User: The target is a universal stress protein from Oxalobacteraceae.

Target sequence: MSYKKILLPTDGSEIGSAAALAGIRFAAEQGAEAIGLFVAPPYEYATSDNLPDDVPTEEEYEASMRRKGKSYFAHLHDTAAGSGLKFTAVVTFAKSTPQAILDAAEENRCDLIFMGSHGRGGRNQALLGNVTLRVLTACRMPVLVHRTQARQNERATEE

Starting minibinder: MTYEELKQAVDELQIAKNNGDLERMREILFRIIDAMEETDDPDLYVAMNLEAIAWAMILHAMQ

Structure prediction before any mutation:
């Protein structure tokens, strides 16, 4: 048992969610703790005085993102509870997803980042997405990259 | 970044590796990754992605 606290980034994509779930199971096998992380974009509207009616306030936007994160974490919480794993879920707002992942790992004193090969909106030609590449390039701790064949696994995940 | 500039960046990575200069390797790698986000040529994009993966793995093995 070499790992004590594992960071599990997820963006709610099929690949990212499958990686985070595999990370929960891995953490349980190690007897480790896990930190789930969803990085949302920051609120983009600078003033609240003249917002159009169909634009959310900052408070409404952040609440929406926290609800989205809660939905992404639901299966992870259920799986963690079934195995007795200590799992903490975090939503953060940042412009740079790779930097937010690195910062969260440091702040929580994680000793492993367990992440998917790709996230949302990656190019099909890439073997690793840009967020994963930037984390690999900057990170000084181990990074486990989980590969999922989303199209071959679609039947298993939709049931 | 052009194919020639990518080849030059890879040559610079090899030199930095031979010198054990990990910070220089990171600088060059981020330059390639930044260029990937801006290239429209799909074949060049794949070349950049493969080089970035290979050299990120080399960098990790040296740490």
């Amino acid at each position: 048992m070499s790992y004590k606290k594992i960071l599990l980034p997820t963006d709610g994509s099929e690949i990212g969610s499958a990686a985070a779930l595999a990370g929960i199971r891995f953490a349980a096998e190690q007897g480790a703790e896990a930190i789930g992380l969803f990085v949302a974009p920051p609120y983009e509207y600078a003033t609240s005085d003249n917002l159009p009616d169909d634009v959310p306030t900052e408070e409404e936007y952040e609440a929406s993102m926290r609800r989205k994160g809660k939905s992404y974490f639901a299966h992870l919480h259920d799986t963690a509870a079934g195995s007795g794993l200590k799992f903490t879920a975090v939503v953060t707002f940042a412009k740079s997803t790779p930097q937010a992942i690195l910062d969260a790992a440091e702040e929580n004193r994680c000793d492993l980042i367990f992440m998917g090969s790709h996230g949302r909106g990656g190019r099909n030609q890439a073997l690793l997405g840009n967020v994963t590449l930037r984390v690999l390039t900057a990170c000084r701790m181990p990074v486990l990259v989980h590969r999922t064949q989303a199209r071959q696994n679609e039947r298993a995940t939709e049931e | 970044m052009t194919y020639e500039e990518l080849k030059q960046a890879v040559d610079e990575l090899q030199i930095a590796k031979n010198n054990g200069d990990l910070e220089r390797m990171r600088e060059i790698l981020f330059r390639i990754i930044d260029a990937m986000e801006e290239t429209d040529d799909p074949d060049l994009y794949v070349a950049m992605n493969l080089e970035a993966i290979a050299w990120a793995m080399i960098l990790h093995a040296m740490q």

All structures and binding effects here are computed predictions, not measurements.

What does the binder mutation Y45F do?

Model: It is predicted to be tolerated, with little change, so the starting design remains the running best. On binder helix 3, phenylalanine keeps tyrosine's contacts with target loop residues R123 and A126 and also meets Q125. The hydroxyl appears dispensable.

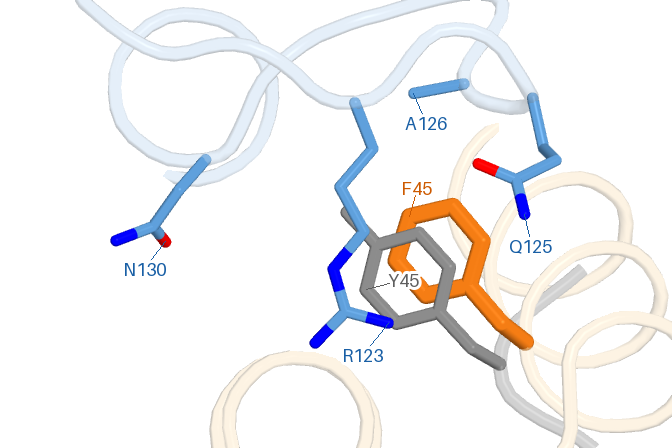
Y45F near target R123, Q125 and A126, with the old side chain gray, the new orange and target residues blue. The close-ups each come from a single predicted structure, whose polar contacts are dashed; a bond that most other predictions lack is treated as absent in the text.

User: What about N49L, on the same helix?

Model: This variant is predicted to bind much more weakly. N49 rests against target A126 and hydrogen-bonds to the backbone of L127 and L128. Leucine cannot make those bonds, which may be why no reliable binding arrangement emerges.

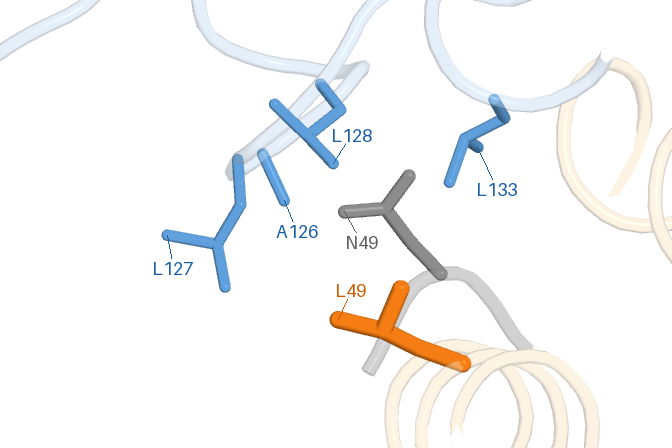
N49L beside target A126, L127 and L128.

User: And E37Y, on helix 2?

Model: The mutation is predicted to be damaging. E37 hydrogen-bonds to target N130 and forms a salt bridge with R134. Tyrosine is bulkier and uncharged, so it probably cannot fill that role, and the binder's placement becomes uncertain.

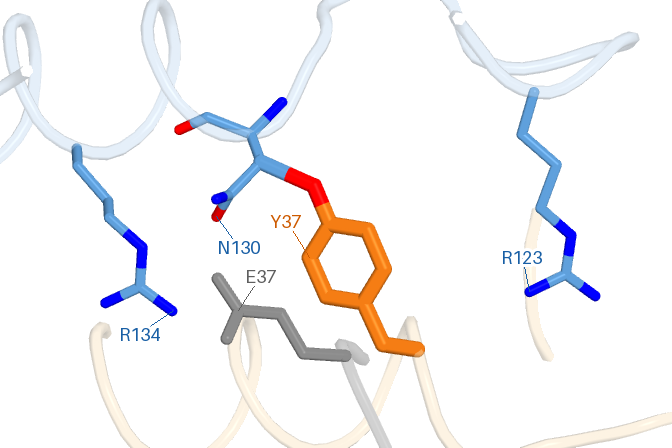
E37Y with target N130 and R134.

User: How does H60R fare, late in helix 3?

Model: It is predicted to be highly advantageous and becomes the running best. Histidine lies against target L136 and hydrogen-bonds to its backbone. Arginine keeps both interactions and adds bonds to the backbone of C139 and M141. Its long reach and multiple donors likely suit the carbonyls where the target helix turns into a loop.

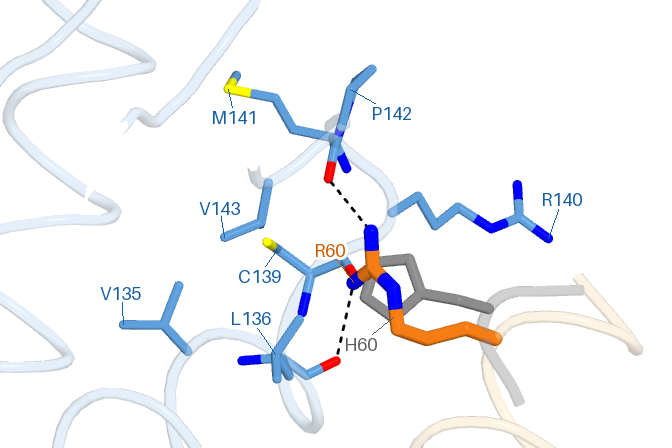
H60R near target L136, C139 and M141.

User: What if that position changes again, with R60V?

Model: Predicted binding is far weaker than for the running best, and the modelled complex is unreliable. Valine is short and has no side-chain donor, so it cannot replace arginine's bonds to the target backbone.

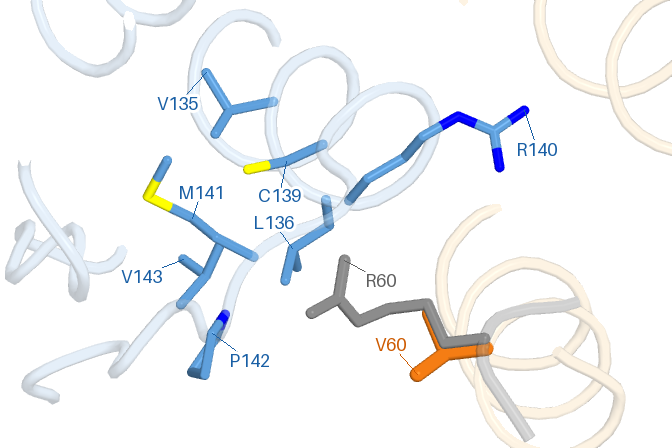
R60V near target L136, C139 and M141.

User: What happens with V46E/Q63F?

Model: The pair is predicted to bind more tightly, and both mutations join the running best. On helix 3, V46 sits against target Q125, which glutamate only grazes. At the binder's C-terminus, both glutamine and phenylalanine lie against target R140. An aromatic ring can pair well with arginine, but neither mutation can be credited alone.

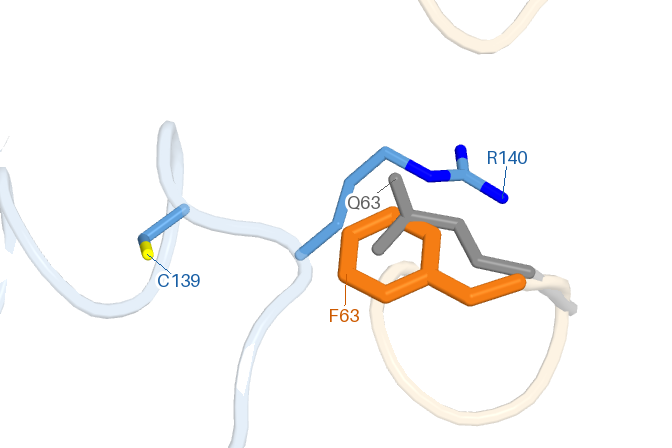
Q63F beside target C139 and R140.

User: What does F30S do on helix 2?

Model: Weaker binding is predicted. F30 covers target helix residues R134, T137 and A138, whereas serine just brushes R134. The small side chain probably leaves too much of that patch uncovered.

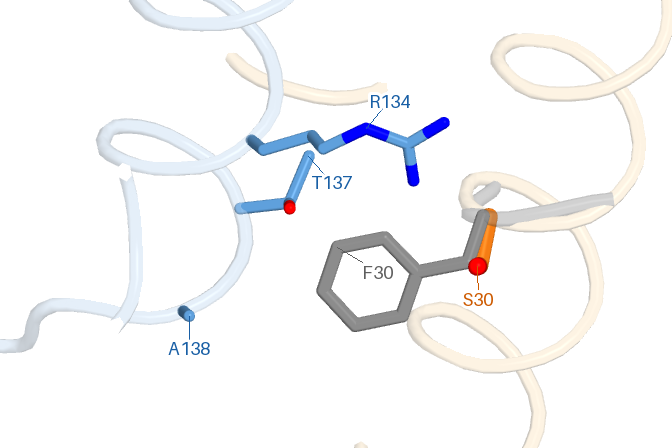
F30S facing target R134, T137 and A138.

User: And Y45R?

Model: That is predicted to be damaging. Tyrosine's contacts with target R123, Q125 and A126 vanish, as does a hydrogen bond from the backbone of binder T39 to R123. Since phenylalanine is tolerated, the ring seems to matter, and a positive charge may also be unwelcome near R123.

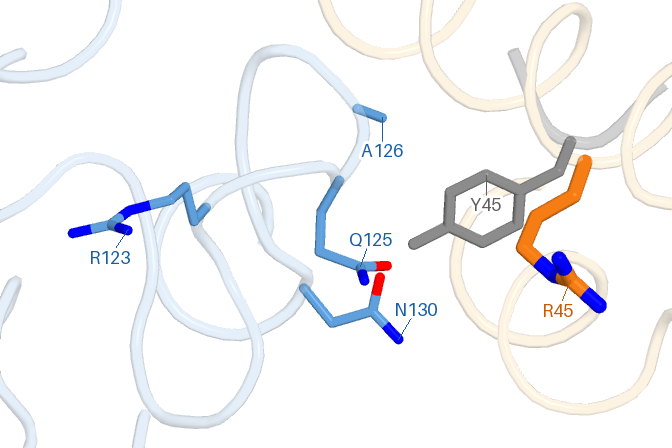
Y45R near target R123, Q125 and A126.

User: How about R26K/T39S?

Model: Together they are predicted to be tolerated, leaving the running best unchanged. On helix 2, lysine still touches target T137 but loses arginine's bond to its backbone. The close approach to the like-charged target R140 also goes, perhaps offsetting that loss. In the binder's loop, serine preserves threonine's backbone bond to target R123.

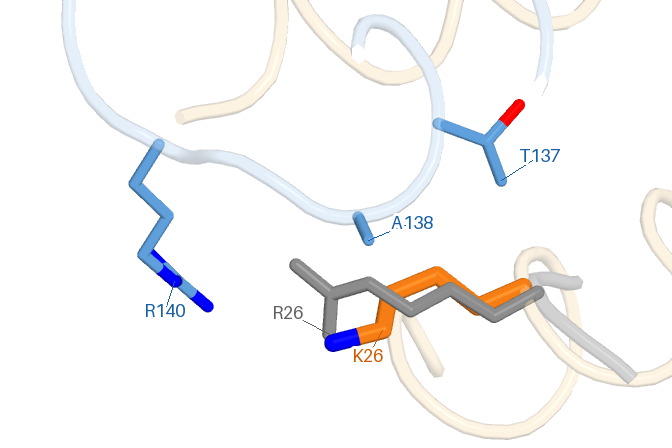
R26K near target T137 and R140.

User: What is the effect of M36Q/F63Q?

Model: This variant is predicted to bind more weakly. M36, on helix 2, leans on target L133 and bonds through its backbone to R123, while glutamine hardly reaches either. Q63 still contacts target R140, though without a ring. Lost nonpolar contact at either position could be responsible.

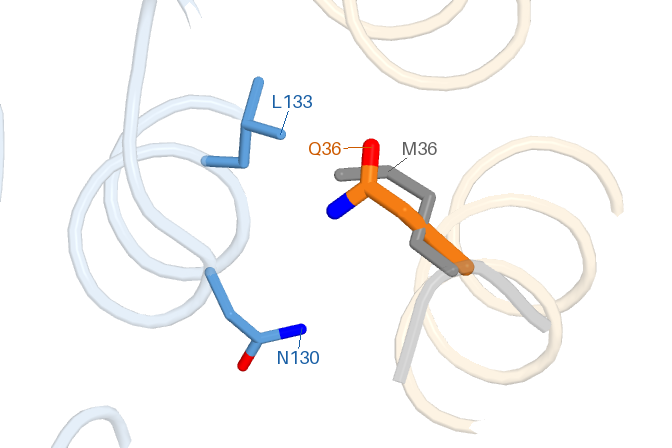
M36Q beside target N130 and L133.

User: What about F30Y?

Model: The prediction is that it is damaging. Tyrosine keeps contact with target R134 and T137 but loses A138. Given serine's result too, this patch seems to favor a large ring without a polar tip.

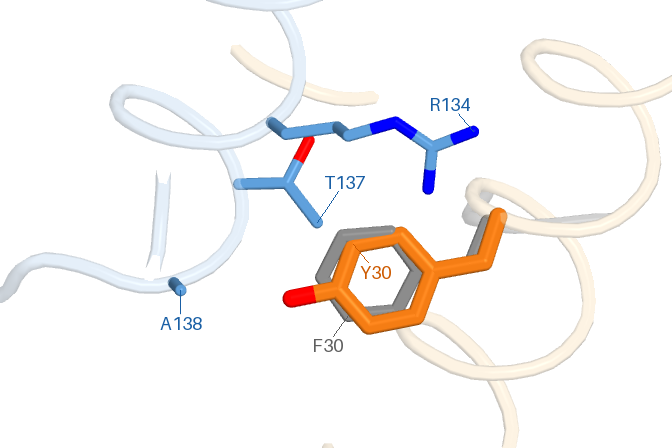
F30Y facing target R134, T137 and A138.

User: And I53T, on helix 3?

Model: Tighter binding is predicted, making this the new running best. Isoleucine touches target L127, L128 and L133, and threonine keeps only the first two. Binder I33 also loses a contact with target N130. These losses do not explain the gain.

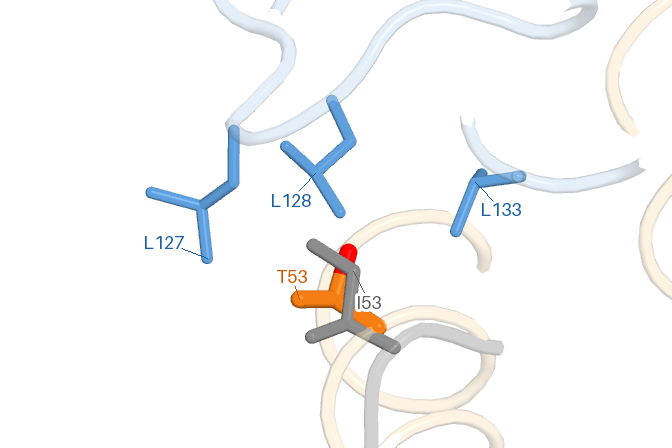
I53T among target L127, L128 and L133.

User: What does P42E/A54K do?

Model: It is predicted to be neutral, and neither mutation is carried forward. Both sit on helix 3. P42 only skims target Q125, and E42, A54 and K54 make no lasting target contact, which probably explains why charges are accepted here.

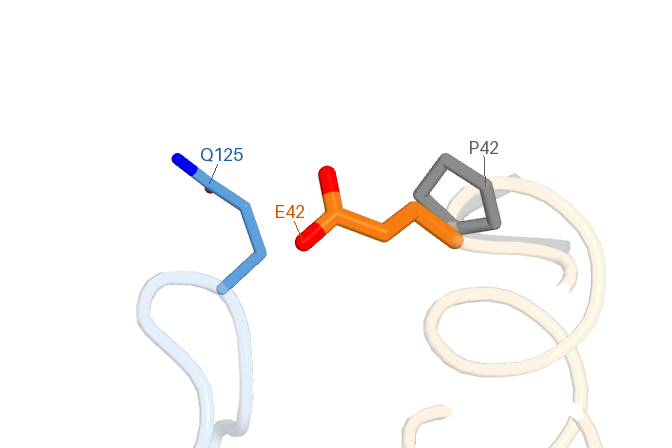
P42E near target Q125.

User: How does A52Y/T53M fare?

Model: The pair is predicted to be severely damaging, with no dependable binding arrangement. On helix 3, A52 nestles against target L133, and T53 against L127 and L128. Two larger side chains may overcrowd these leucines, though their separate effects are unknown.

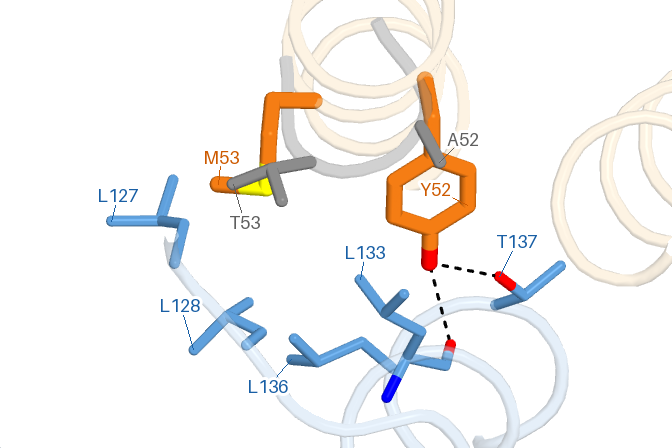
A52Y/T53M near target L127, L128 and L133.

User: What about R60E?

Model: Much weaker binding is predicted. Glutamate still touches target L136 but loses the bonds to the backbone of L136, C139 and M141, as expected for a side chain that cannot donate to carbonyls. Elsewhere, binder E23 gains a salt bridge with target R140, and binder R26 contacts R140 and bonds to the C139 backbone, apparently without compensating.

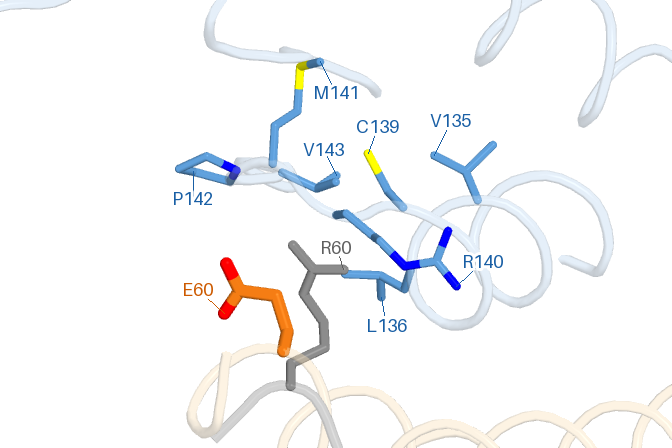
R60E near target L136, C139 and M141.

User: And I33N, on helix 2?

Model: It is predicted to be very damaging. I33 fits against target L133 and R134, whereas with asparagine the binder's placement is uncertain. A polar amide probably suits this sheltered spot poorly.

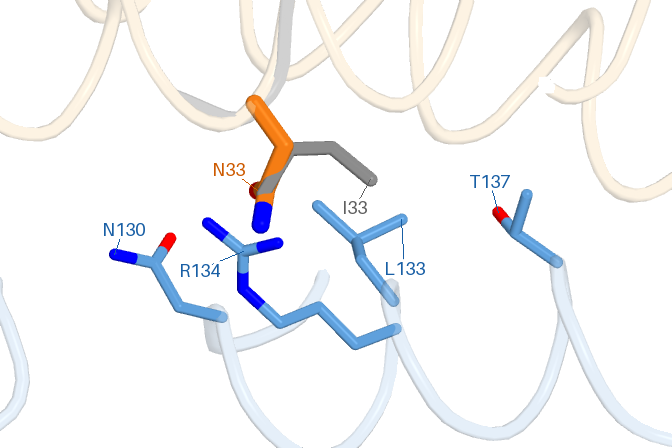
I33N, laid onto the earlier design's pose, near target L133 and R134.

User: What does I33T do there?

Model: It is predicted to bind more weakly than the running best, though the drop is smaller than with asparagine. Threonine keeps the contacts with target L133 and R134, hydrogen-bonds to R134, and bonds through its backbone to N130. Binder E37, however, loses its bond to N130. The new polar interactions seem a poor trade for isoleucine's nonpolar bulk.

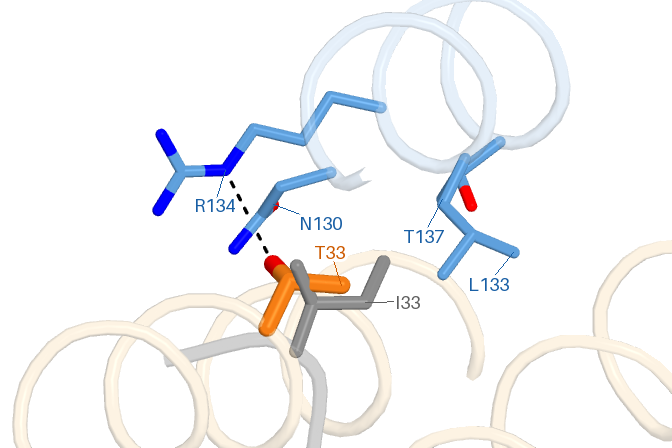
I33T near target N130, L133 and R134.

User: What happens with E46V/F63G?

Model: This combination is predicted to be damaging. Valine restores fuller contact with target Q125, while glycine gives up the contact with R140. That fits a useful role for F63, but the two effects cannot be separated.

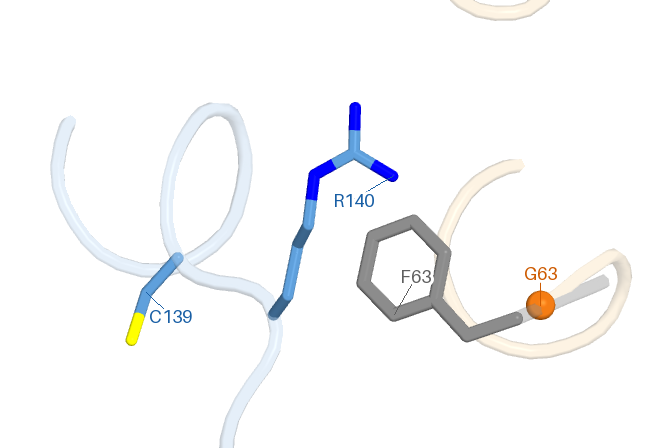
F63G beside target C139 and R140.

User: Which design is best overall?

Model: The one carrying V46E/I53T/H60R/Q63F. It is predicted to bind far more tightly than the start, with a confidently modelled interface.

Final sequence: MTYEELKQAVDELQIAKNNGDLERMREILFRIIDAMEETDDPDLYEAMNLEATAWAMILRAMF

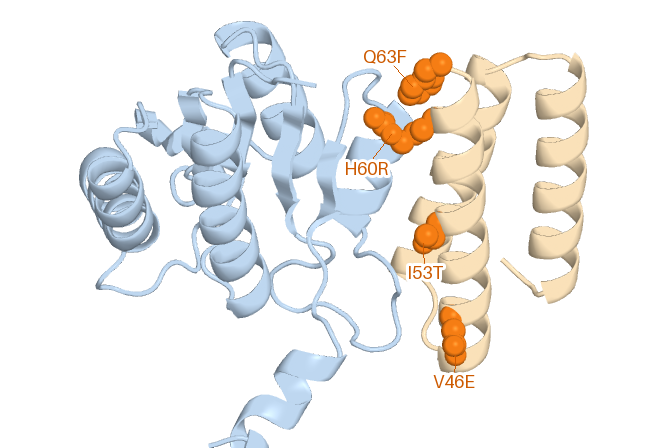
The final complex, with the target pale blue, the binder pale orange and side chains that differ from the start as orange spheres.

User: What does this target want from a binder?

Model: The predictions favor side chains that hydrogen-bond to its loop backbone: binder R60 for target L136, C139 and M141, and binder N49 for target L127 and L128. Against the target helix, they favor nonpolar F30 and I33 over L133, R134, T137 and A138, with acidic E37 meeting N130 and R134. Binder D34 also pairs with R134, though it is untested.

Binder position 45 favors an aromatic ring beside target R123, Q125 and A126, and position 53 favors threonine over isoleucine. Support for binder M36, a small residue at 52, E46 and F63 comes only from paired mutations.

The predictions argue against removing the donors at binder positions 49 and 60, adding polarity at 30 or 33, trading E37 for tyrosine, placing arginine at 45, or enlarging 52 and 53 together.